Refining a minibinder against papillomavirus protein E6

The surface that this binder covers on papillomavirus protein E6 centers on a helix with exposed aromatic and aliphatic side chains and a glutamate at their edge. A loop from earlier in the chain and a tryptophan-bearing stretch near the C-terminus complete the site. The binder, 90 residues long, meets this surface mainly with its first two helices.

Target sequence: MARPRPMLGKLCMWCHEPLTNLDALNFLECNLSMVWRNGTPYGACKACVEFQCFLEVYLHSEGDYRPREVAQEVGRSLCDVRVRCWSCSKPLTKNEKQEIELLGKPLTKVRHKEWRALCYNCGLPRHDREWLPVIEGDCSI

Starting binder sequence: MRLSDRKIRRLAAGTAYYARKYAREGGHAHGKRVLRNTLRVLRAMMGREELGEAVERLVESVTDEELDNPNNRALDRAIAALLRRIFAER

Predicted structure:
């Protein structure tokens, strides 16, 4: 029996378009919470989730930290710290966080003491993401 | 919030990138919808309700070639010009 998709057809809190099947699945996979406004429940579509991830890092980054520094600041092992992908917002798995620790990859701190890094799926080579140099470096357009 | 011109240009480039990504994945109408929704969010975040028509005019002016060709920077420049207005001091 197929499981119901409670977010299907609900409106995106940002663009106000109805969520498609892909949007509803993405919302669930990102472990996102619906928002209630005047008794109306809202989710977020995949495109708006990706854009909000971009905005959070671009506008609200508080710097990059080594895994040991993150663990020291929070007072817990990195594997016990919630980390979201800054590209897709999905929570990183324990294995993904262990790889970050092993390789010493940086995490980005954003507002409200939240942490961002790239998940396996979004860790593609940077040459596939030309706009990243605009975000992280000097690039005139 | 206030952004430097360099940050405005970089935000415009990122905005154009997502519009092009979704145009490739779902067609030009989809890419334009993503662009429209993105600009509406930025306008609303900055409380610039008077710029609603400017957002719609920009989106309606976007050509398929501008969405398909990342080397054609006319889209990026148009977005940057609108973002300067959105982030300008009132």
């Amino acid at each position: 029996m197929a499981r119901p998709r409670p977010m299907l057809g609900k409106l995106c809190m940002w663009c106000h378009e109805p969520l498609t099947n892909l949007d509803a699945l993405n919302f669930l996979e990102c472990n996102l919470s619906m928002v209630w406004r005047n008794g109306t429940p809202y989710g977020a579509c995949k495109a708006c989730v990706e854009f909000q991830c971009f905005l959070e890092v671009y506008l609200h980054s508080e710097g990059d930290y080594r895994p040991r520094e993150v663990a020291q600041e929070v007072g817990r092992s990195l594997c016990d710290v919630r980390v979201r992908c800054w590209s897709c917002s999905k929570p990183l798995t324990k294995n993904e966080k262990q790889e970050i620790e092993l390789l010493g990859k940086p995490l980005t701190k954003v507002r409200h003491k939240e942490w961002r890094a790239l998940c396996y799926n979004c860790g593609l080579p940077r040459h596939d993401r030309e706009w990243l140099p605009v975000i992280e470096g000097d690039c005139s357009i | 919030m206030r952004l430097s011109d360099r940050k405005i240009r970089r935000l415009a480039a990122g905005t154009a990138y997502y519009a092009r990504k979704y145009a490739r994945e779902g067609g030009h109408a989809h890419g334009k919808r993503v662009l429209r929704n993105t600009l509406r969010v930025l306008r609303a975040m900055m409380g610039r309700e008077e710029l609603g028509e400017a957002v719609e005019r920009l989106v309606e002016s976007v050509t398929d070639e501008e969405l398909d060709n990342p080397n054609n920077r006319a889209l990026d420049r148009a977005i940057a010009a609108l973002l300067r207005r959105i982030f300008a001091e009132r």

Every structure and every verdict on binding here is computed, not measured. Each step mutates the template, meaning the best design so far. All mutations are in the binder, and residues of E6 are marked as the target's.

Step 1. Binder G14, in the first helix, only grazes target F54 and W131. What does G to A at position 14 do? Result: The variant ranks far better and becomes the template. A14 packs against target F54, and binder Y18 gains a contact with target F51. The added methyl group probably fills a small space beside the ring, and alanine also supports a helix better than glycine does.

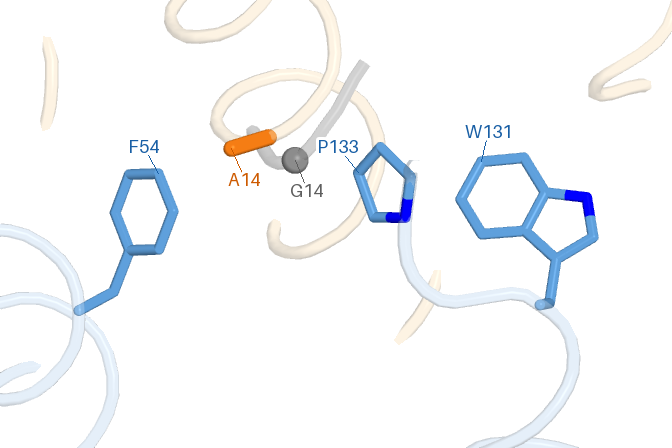
G to A at position 14, with the old residue in gray, the new one in orange and target F54, W131 and P133 in blue. Dashes in these pictures mark polar contacts in a single prediction; some don't hold up in repeat predictions, and the text doesn't count them.

Step 2. Binder R10 lies against target Y58 and forms a salt bridge with target D138, while binder A14 meets target F54. How does the design fare with R to N at position 10 and A to V at position 14? Result: The calculation disfavors the pair. N10 only brushes the target, and the salt bridge is gone. V14 still meets target F54, but binder Y18 no longer does. Either the shorter, uncharged asparagine or crowding by the branched valine could be responsible.

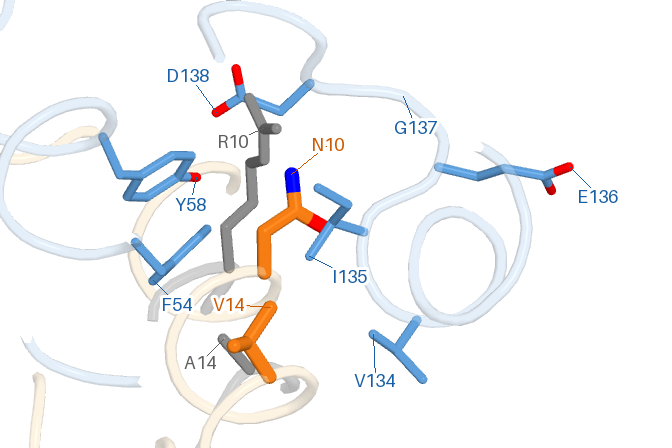
R to N at position 10 and A to V at position 14, with target residues including F54, Y58 and D138.

Step 3. Binder L3 rests on target L59, and binder Y22 touches target A47 while hydrogen bonding to target E50. What follows from L to W at position 3 with Y to W at position 22? Result: The mutations are predicted to destabilize the complex greatly. The binder cannot be placed reliably, so its new contacts are unknown. Tryptophan lacks the tyrosine hydroxyl and may be too bulky at either site.

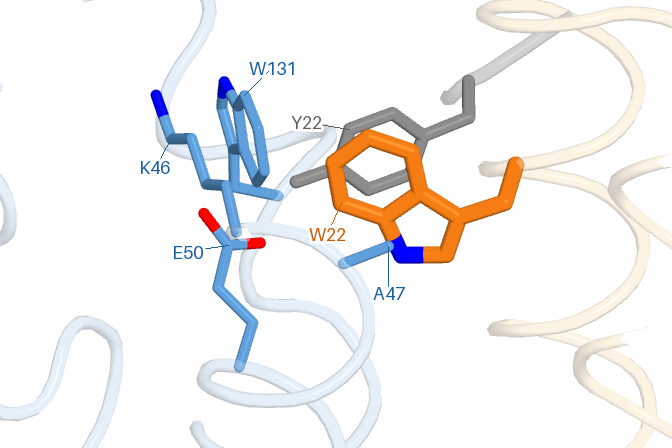
Y to W at position 22, beside target K46, A47, E50 and W131.

Step 4. Binder R9 has no lasting contact with E6, whereas binder A14 sits against target F54. What is the effect of R to S at position 9 and A to W at position 14? Result: This design ranks far worse. The new tryptophan reaches target F51 and F54, but binder Y18 loses both. The large ring seems to take over its neighbor's space, although a cost from the serine cannot be excluded.

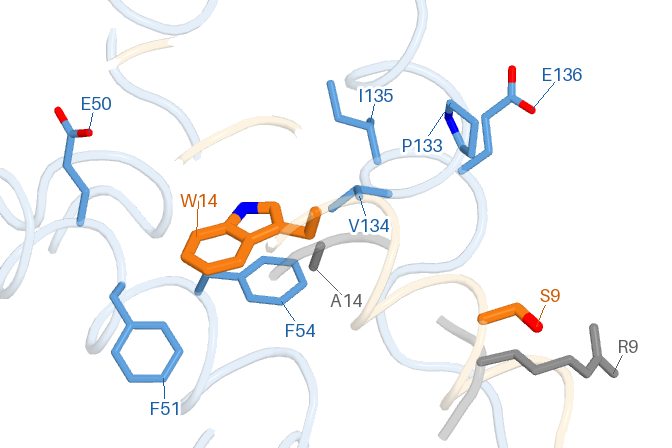
A to W at position 14 and R to S at position 9, with target residues including F51, F54 and P133.

Step 5. Binder Y17 covers target W131 and L132, and binder Y18 covers target F51 and F54. What happens with Y to E at position 17 and Y to Q at position 18? Result: The pair is strongly disfavored, and no dependable arrangement of the complex emerges. Flexible polar side chains are probably poor substitutes for broad rings on these hydrophobic patches, though the share of each mutation is unknown.

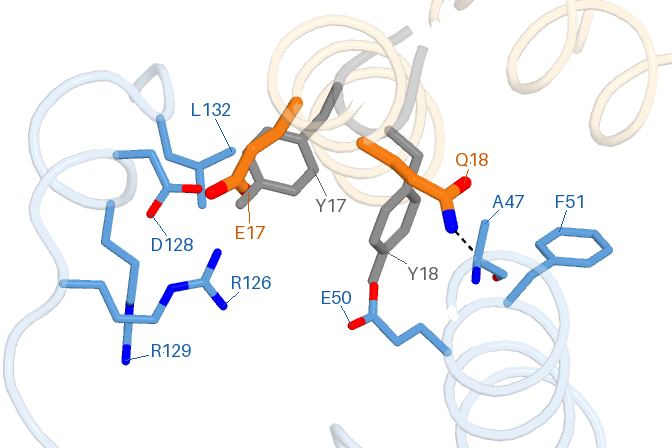
Y to E at position 17 and Y to Q at position 18, with target residues including E50, F51 and L132.

Step 6. Binder K7 lies along target Y58 and is linked to it by a backbone hydrogen bond, and binder M45 touches target L59. How do K to I at position 7 and M to Y at position 45 affect the complex? Result: A large destabilization is predicted, with the binder's position left uncertain. Both original side chains are long and flexible, and a branched isoleucine or a rigid ring may fit this end of the target helix less easily.

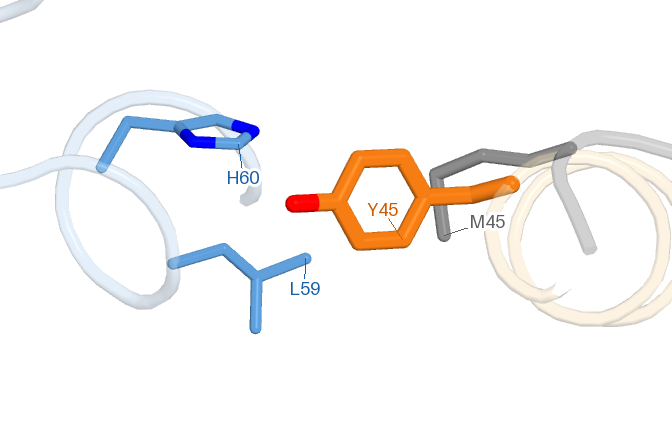
M to Y at position 45, beside target L59 and H60.

Step 7. Binder R20 is in the first helix but makes no consistent contact with E6. Does R to M at position 20 matter? Result: The variant ranks worse. M20 does not engage the target either, and a salt bridge appears elsewhere, between binder R33 and target E17. These contacts do not explain the decline.

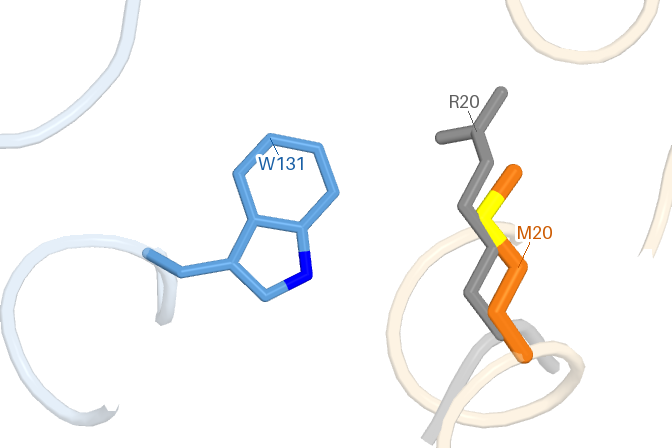
R to M at position 20, shown with target W131.

Step 8. Binder R10 engages target Y58 and D138, and binder T15 just reaches target F51. What comes of R to N at position 10 with T to W at position 15? Result: The calculation strongly disfavors the combination. The binder shifts, with W15 against target F51 and L55 and binder N10 against target Y58 and W131. Although other contacts also form, binder Y18, L42 and M45 lose target F54, F51 and L59 respectively, and binder K21 approaches the like charge of target K46. The tryptophan plausibly pries the existing interface out of register.

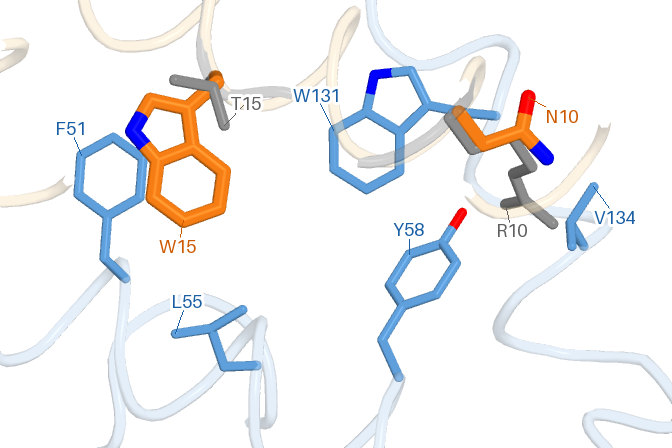
R to N at position 10 and T to W at position 15, overlaid near target F51, L55, Y58 and W131.

Step 9. Binder A13 skims target I135, one helical turn from where binder R10 meets target Y58 and D138. How does the design respond to R to Y at position 10 and A to W at position 13? Result: It ranks far worse, and its placement on E6 is too uncertain to interpret. Tyrosine cannot keep the salt bridge, and two large rings may be more than this edge can accommodate.

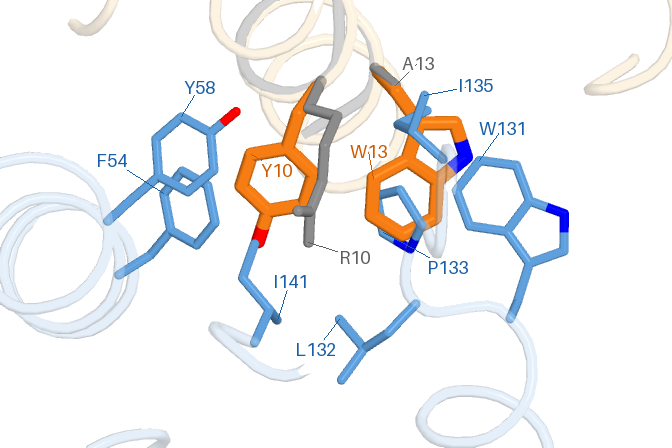
R to Y at position 10 and A to W at position 13, overlaid near target residues including Y58, W131 and I135.

Step 10. Binder M1 touches target L59, and binder K7 has its packing and backbone hydrogen bond with target Y58. What do M to N at position 1 and K to V at position 7 do? Result: They are predicted to destabilize the complex severely, leaving no trustworthy model of the contacts. As in step 6, a branched residue replaces K7, which suggests that the long lysine chain is useful, but neither step tests it alone.

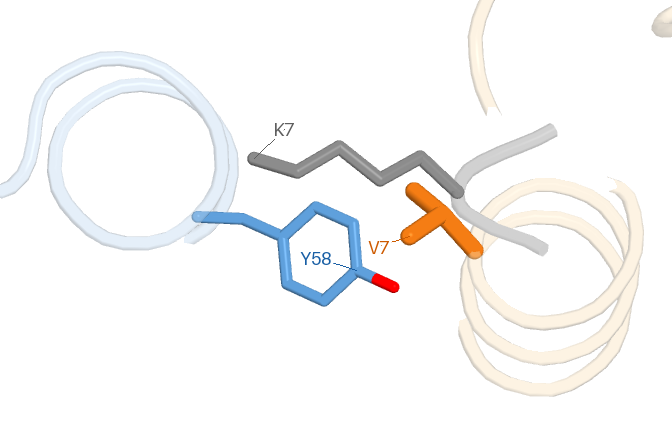
K to V at position 7, next to target Y58.

Step 11. Binder T38, in the second helix, touches target F51, and binder P70 lies in a loop without a regular partner on E6. What is the effect of T to M at position 38 with P to F at position 70? Result: The calculation favors the pair, and both mutations enter the template. M38 keeps the contact with target F51, and binder F70 packs against target W131. Methionine may mold to the ring better than polar threonine, while phenylalanine adds an aromatic contact. Either or both could supply the gain.

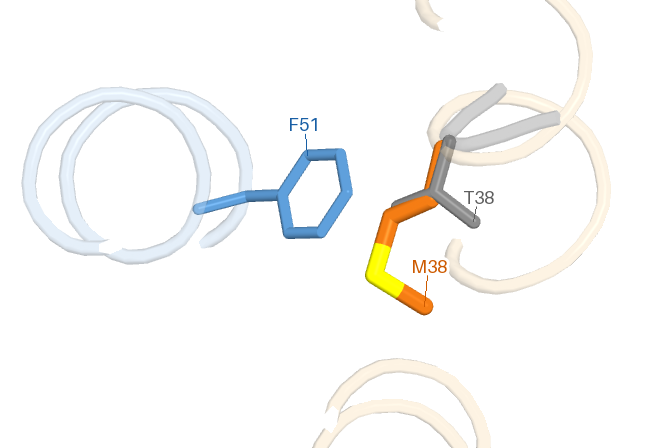
T to M at position 38, next to target F51.

Step 12. Binder Y22 contacts target A47 and hydrogen bonds to target E50, while binder R73 has no stable contact with E6. What happens with Y to L at position 22 and R to I at position 73? Result: The variant ranks far worse and cannot be positioned with confidence. Leucine cannot offer the glutamate a side-chain hydrogen bond, a likely cost, though isoleucine might also disturb the binder's own structure.

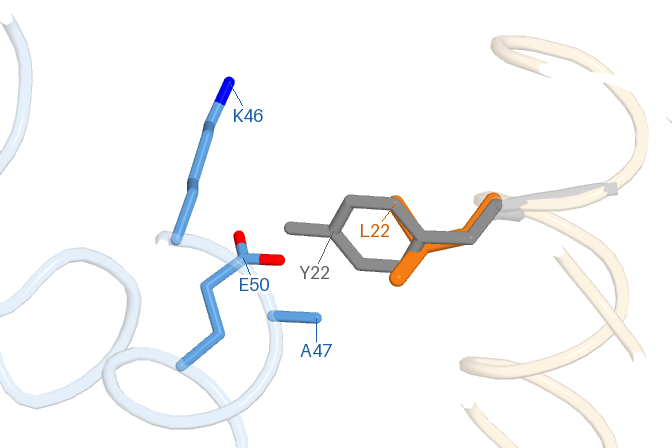
Y to L at position 22, overlaid near target K46, A47 and E50.

Step 13. Binder Y18 lies against target F51 and F54. How does Y to R at position 18 fare? Result: It is predicted to destabilize the complex. R18 forms a salt bridge with target E50 and still touches target F51, but gives up target F54. The binder shifts, making new contacts through its Y17, N37 and V41. Apparently these additions do not make up for a ring that spans both phenylalanines.

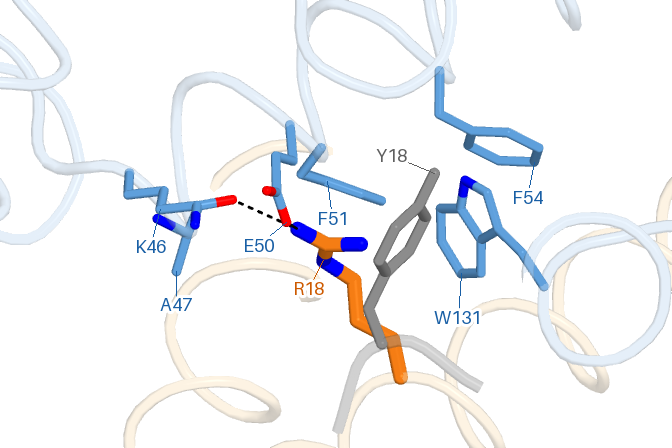
Y to R at position 18, with target residues including E50, F51 and F54.

Step 14. Binder V41 lightly brushes target W14, F51, Q52 and L55, and binder N71, in a loop, has no persistent contact with E6. What follows from V to Q at position 41 and N to D at position 71? Result: The design ranks better and is the new template. Q41 hydrogen bonds to target Q52, binder N37 gains a hydrogen bond to target E17, and binder D71 grazes target W131. Glutamine's reach to a polar partner is the most apparent explanation, but the aspartate may contribute too.

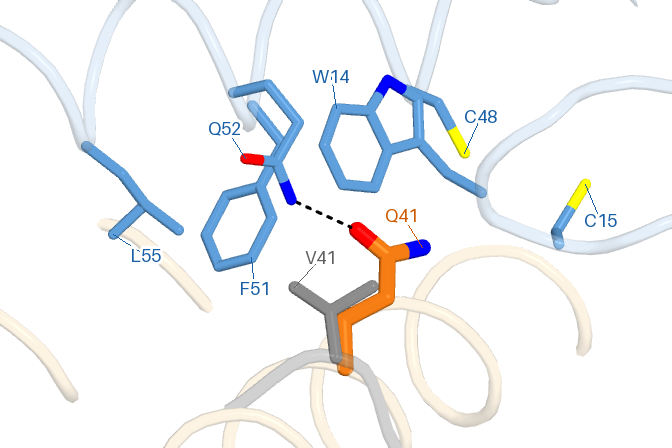
V to Q at position 41, with target residues including W14, F51, Q52 and L55.

Step 15. Binder A14 packs against target F54, and binder R33 is in faint contact with target E17. What do A to L at position 14 and R to H at position 33 bring? Result: The pair is heavily disfavored. Binder L14 meets target F54, binder H33 meets target E17, and binder Q41 adds target W14. However, binder Y18 loses both target phenylalanines, and binder Y22 stops packing against target E50. Leucine probably crowds the neighboring ring away, as tryptophan appears to in step 4.

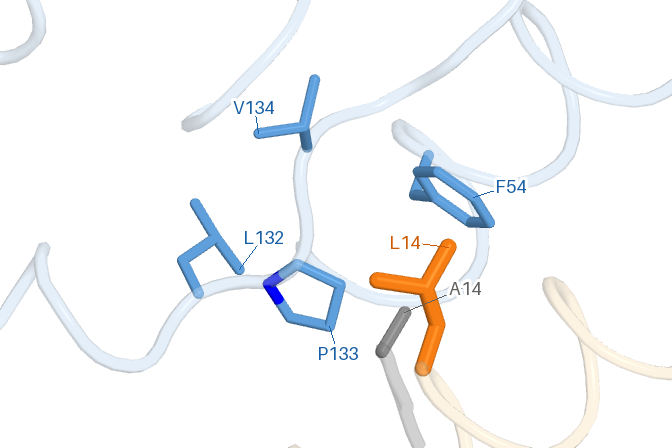
A to L at position 14, beside target F54, L132, P133 and V134.

Step 16. Binder N37 touches target C15 and hydrogen bonds to target E17, and binder Q41 hydrogen bonds to target Q52. How do N to L at position 37 and Q to D at position 41 affect the complex? Result: They are predicted to destabilize it greatly. The binder shifts and both hydrogen bonds disappear, although L37 still touches target C15. Leucine has no polar group to offer, and aspartate is probably too short to reach its partner.

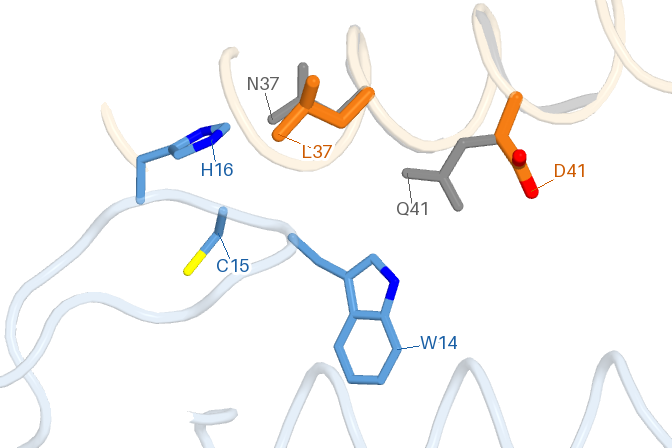
N to L at position 37 and Q to D at position 41, overlaid near target W14, C15 and H16.

Step 17. Binder A14 rests on target F54, and binder R24 only just reaches target D128. What comes of A to L at position 14 with R to V at position 24? Result: This variant ranks far worse. V24 has no lasting contact, and L14 stays against target F54. Binder Y18 trades target F51 and F54 for target E50, against which binder Y22 no longer packs. The same losses as in step 15, with a different second mutation, point to leucine as the likely cause.

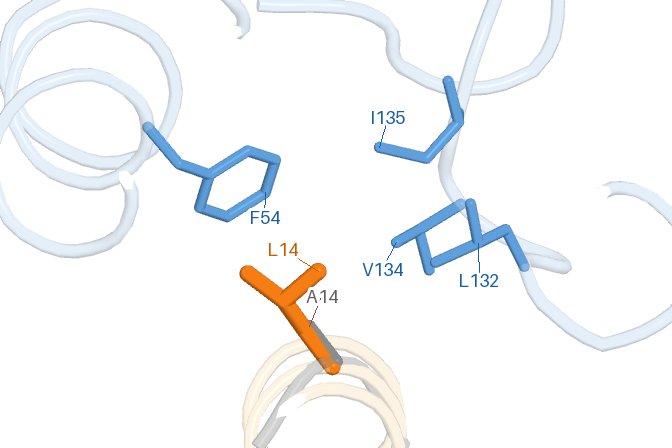
A to L at position 14, beside target F54, L132, V134 and I135.

Step 18. Binder Y17 lies on target W131 and L132, and binder Y22 packs against target A47 and E50, hydrogen bonding to the latter. What happens with Y to F at position 17 and Y to R at position 22? Result: The calculation strongly disfavors the pair and finds no reliable placement. Since phenylalanine preserves the ring at position 17, the arginine is the likelier cause, despite a charge complementary to target E50. Neither mutation is tested alone.

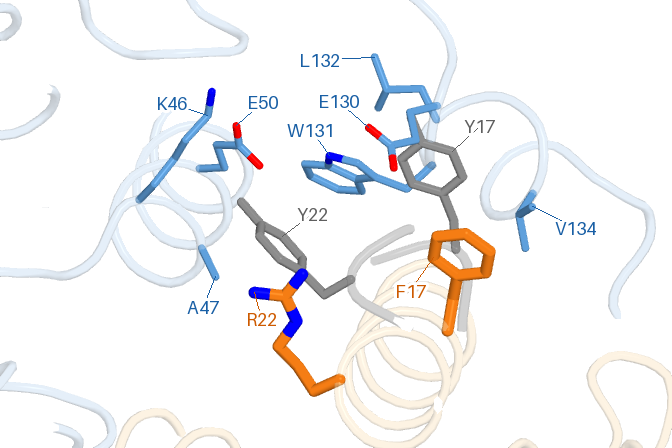
Y to F at position 17 and Y to R at position 22, with target residues including A47, E50, W131 and L132.

The best design overall is the template from step 14, which ranks far better than the start and has a confidently predicted interface. It carries G to A at position 14, T to M at position 38, V to Q at position 41, P to F at position 70 and N to D at position 71.

Final binder sequence: MRLSDRKIRRLAAATAYYARKYAREGGHAHGKRVLRNMLRQLRAMMGREELGEAVERLVESVTDEELDNFDNRALDRAIAALLRRIFAER

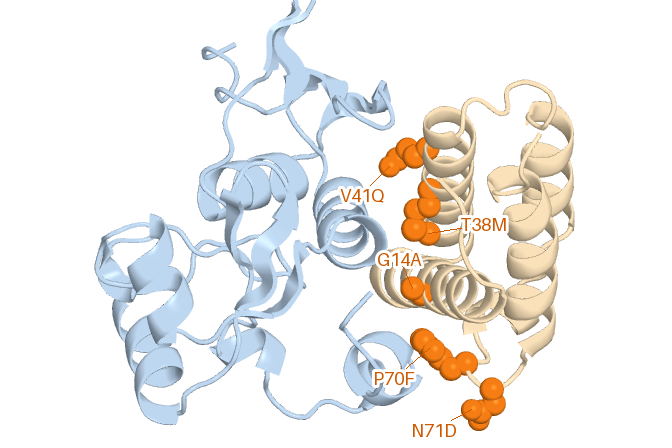
The whole final complex, with the target in pale blue, the binder in pale orange and the side chains that differ from the start as orange spheres.

The predictions favor a binder that covers target F51 and F54 closely without crowding them. That means alanine at binder position 14, a tyrosine at 18 spanning both rings, and aliphatic residues such as M38 and L42 alongside. Binder Y17 and F70 provide aromatic partners for target W131. At the far end of the target helix, the long side chains of binder K7, R10 and L11 lie on target Y58, while binder M1, L3 and M45 surround target L59.

At the polar rim, the favored design hydrogen bonds binder Y22 to target E50, binder N37 to target E17 and binder Q41 to target Q52, with binder K21 adding a salt bridge to target E50. The calculation disfavors the variants with residues larger than alanine at position 14, tryptophan at 13 or 15, branched residues at 7, or replacements for R10, Y18 or Y22. Most of that evidence comes from paired mutations, so individual blame remains tentative. Above all, the predictions argue against gaining a new contact at the expense of the aromatic packing at the center.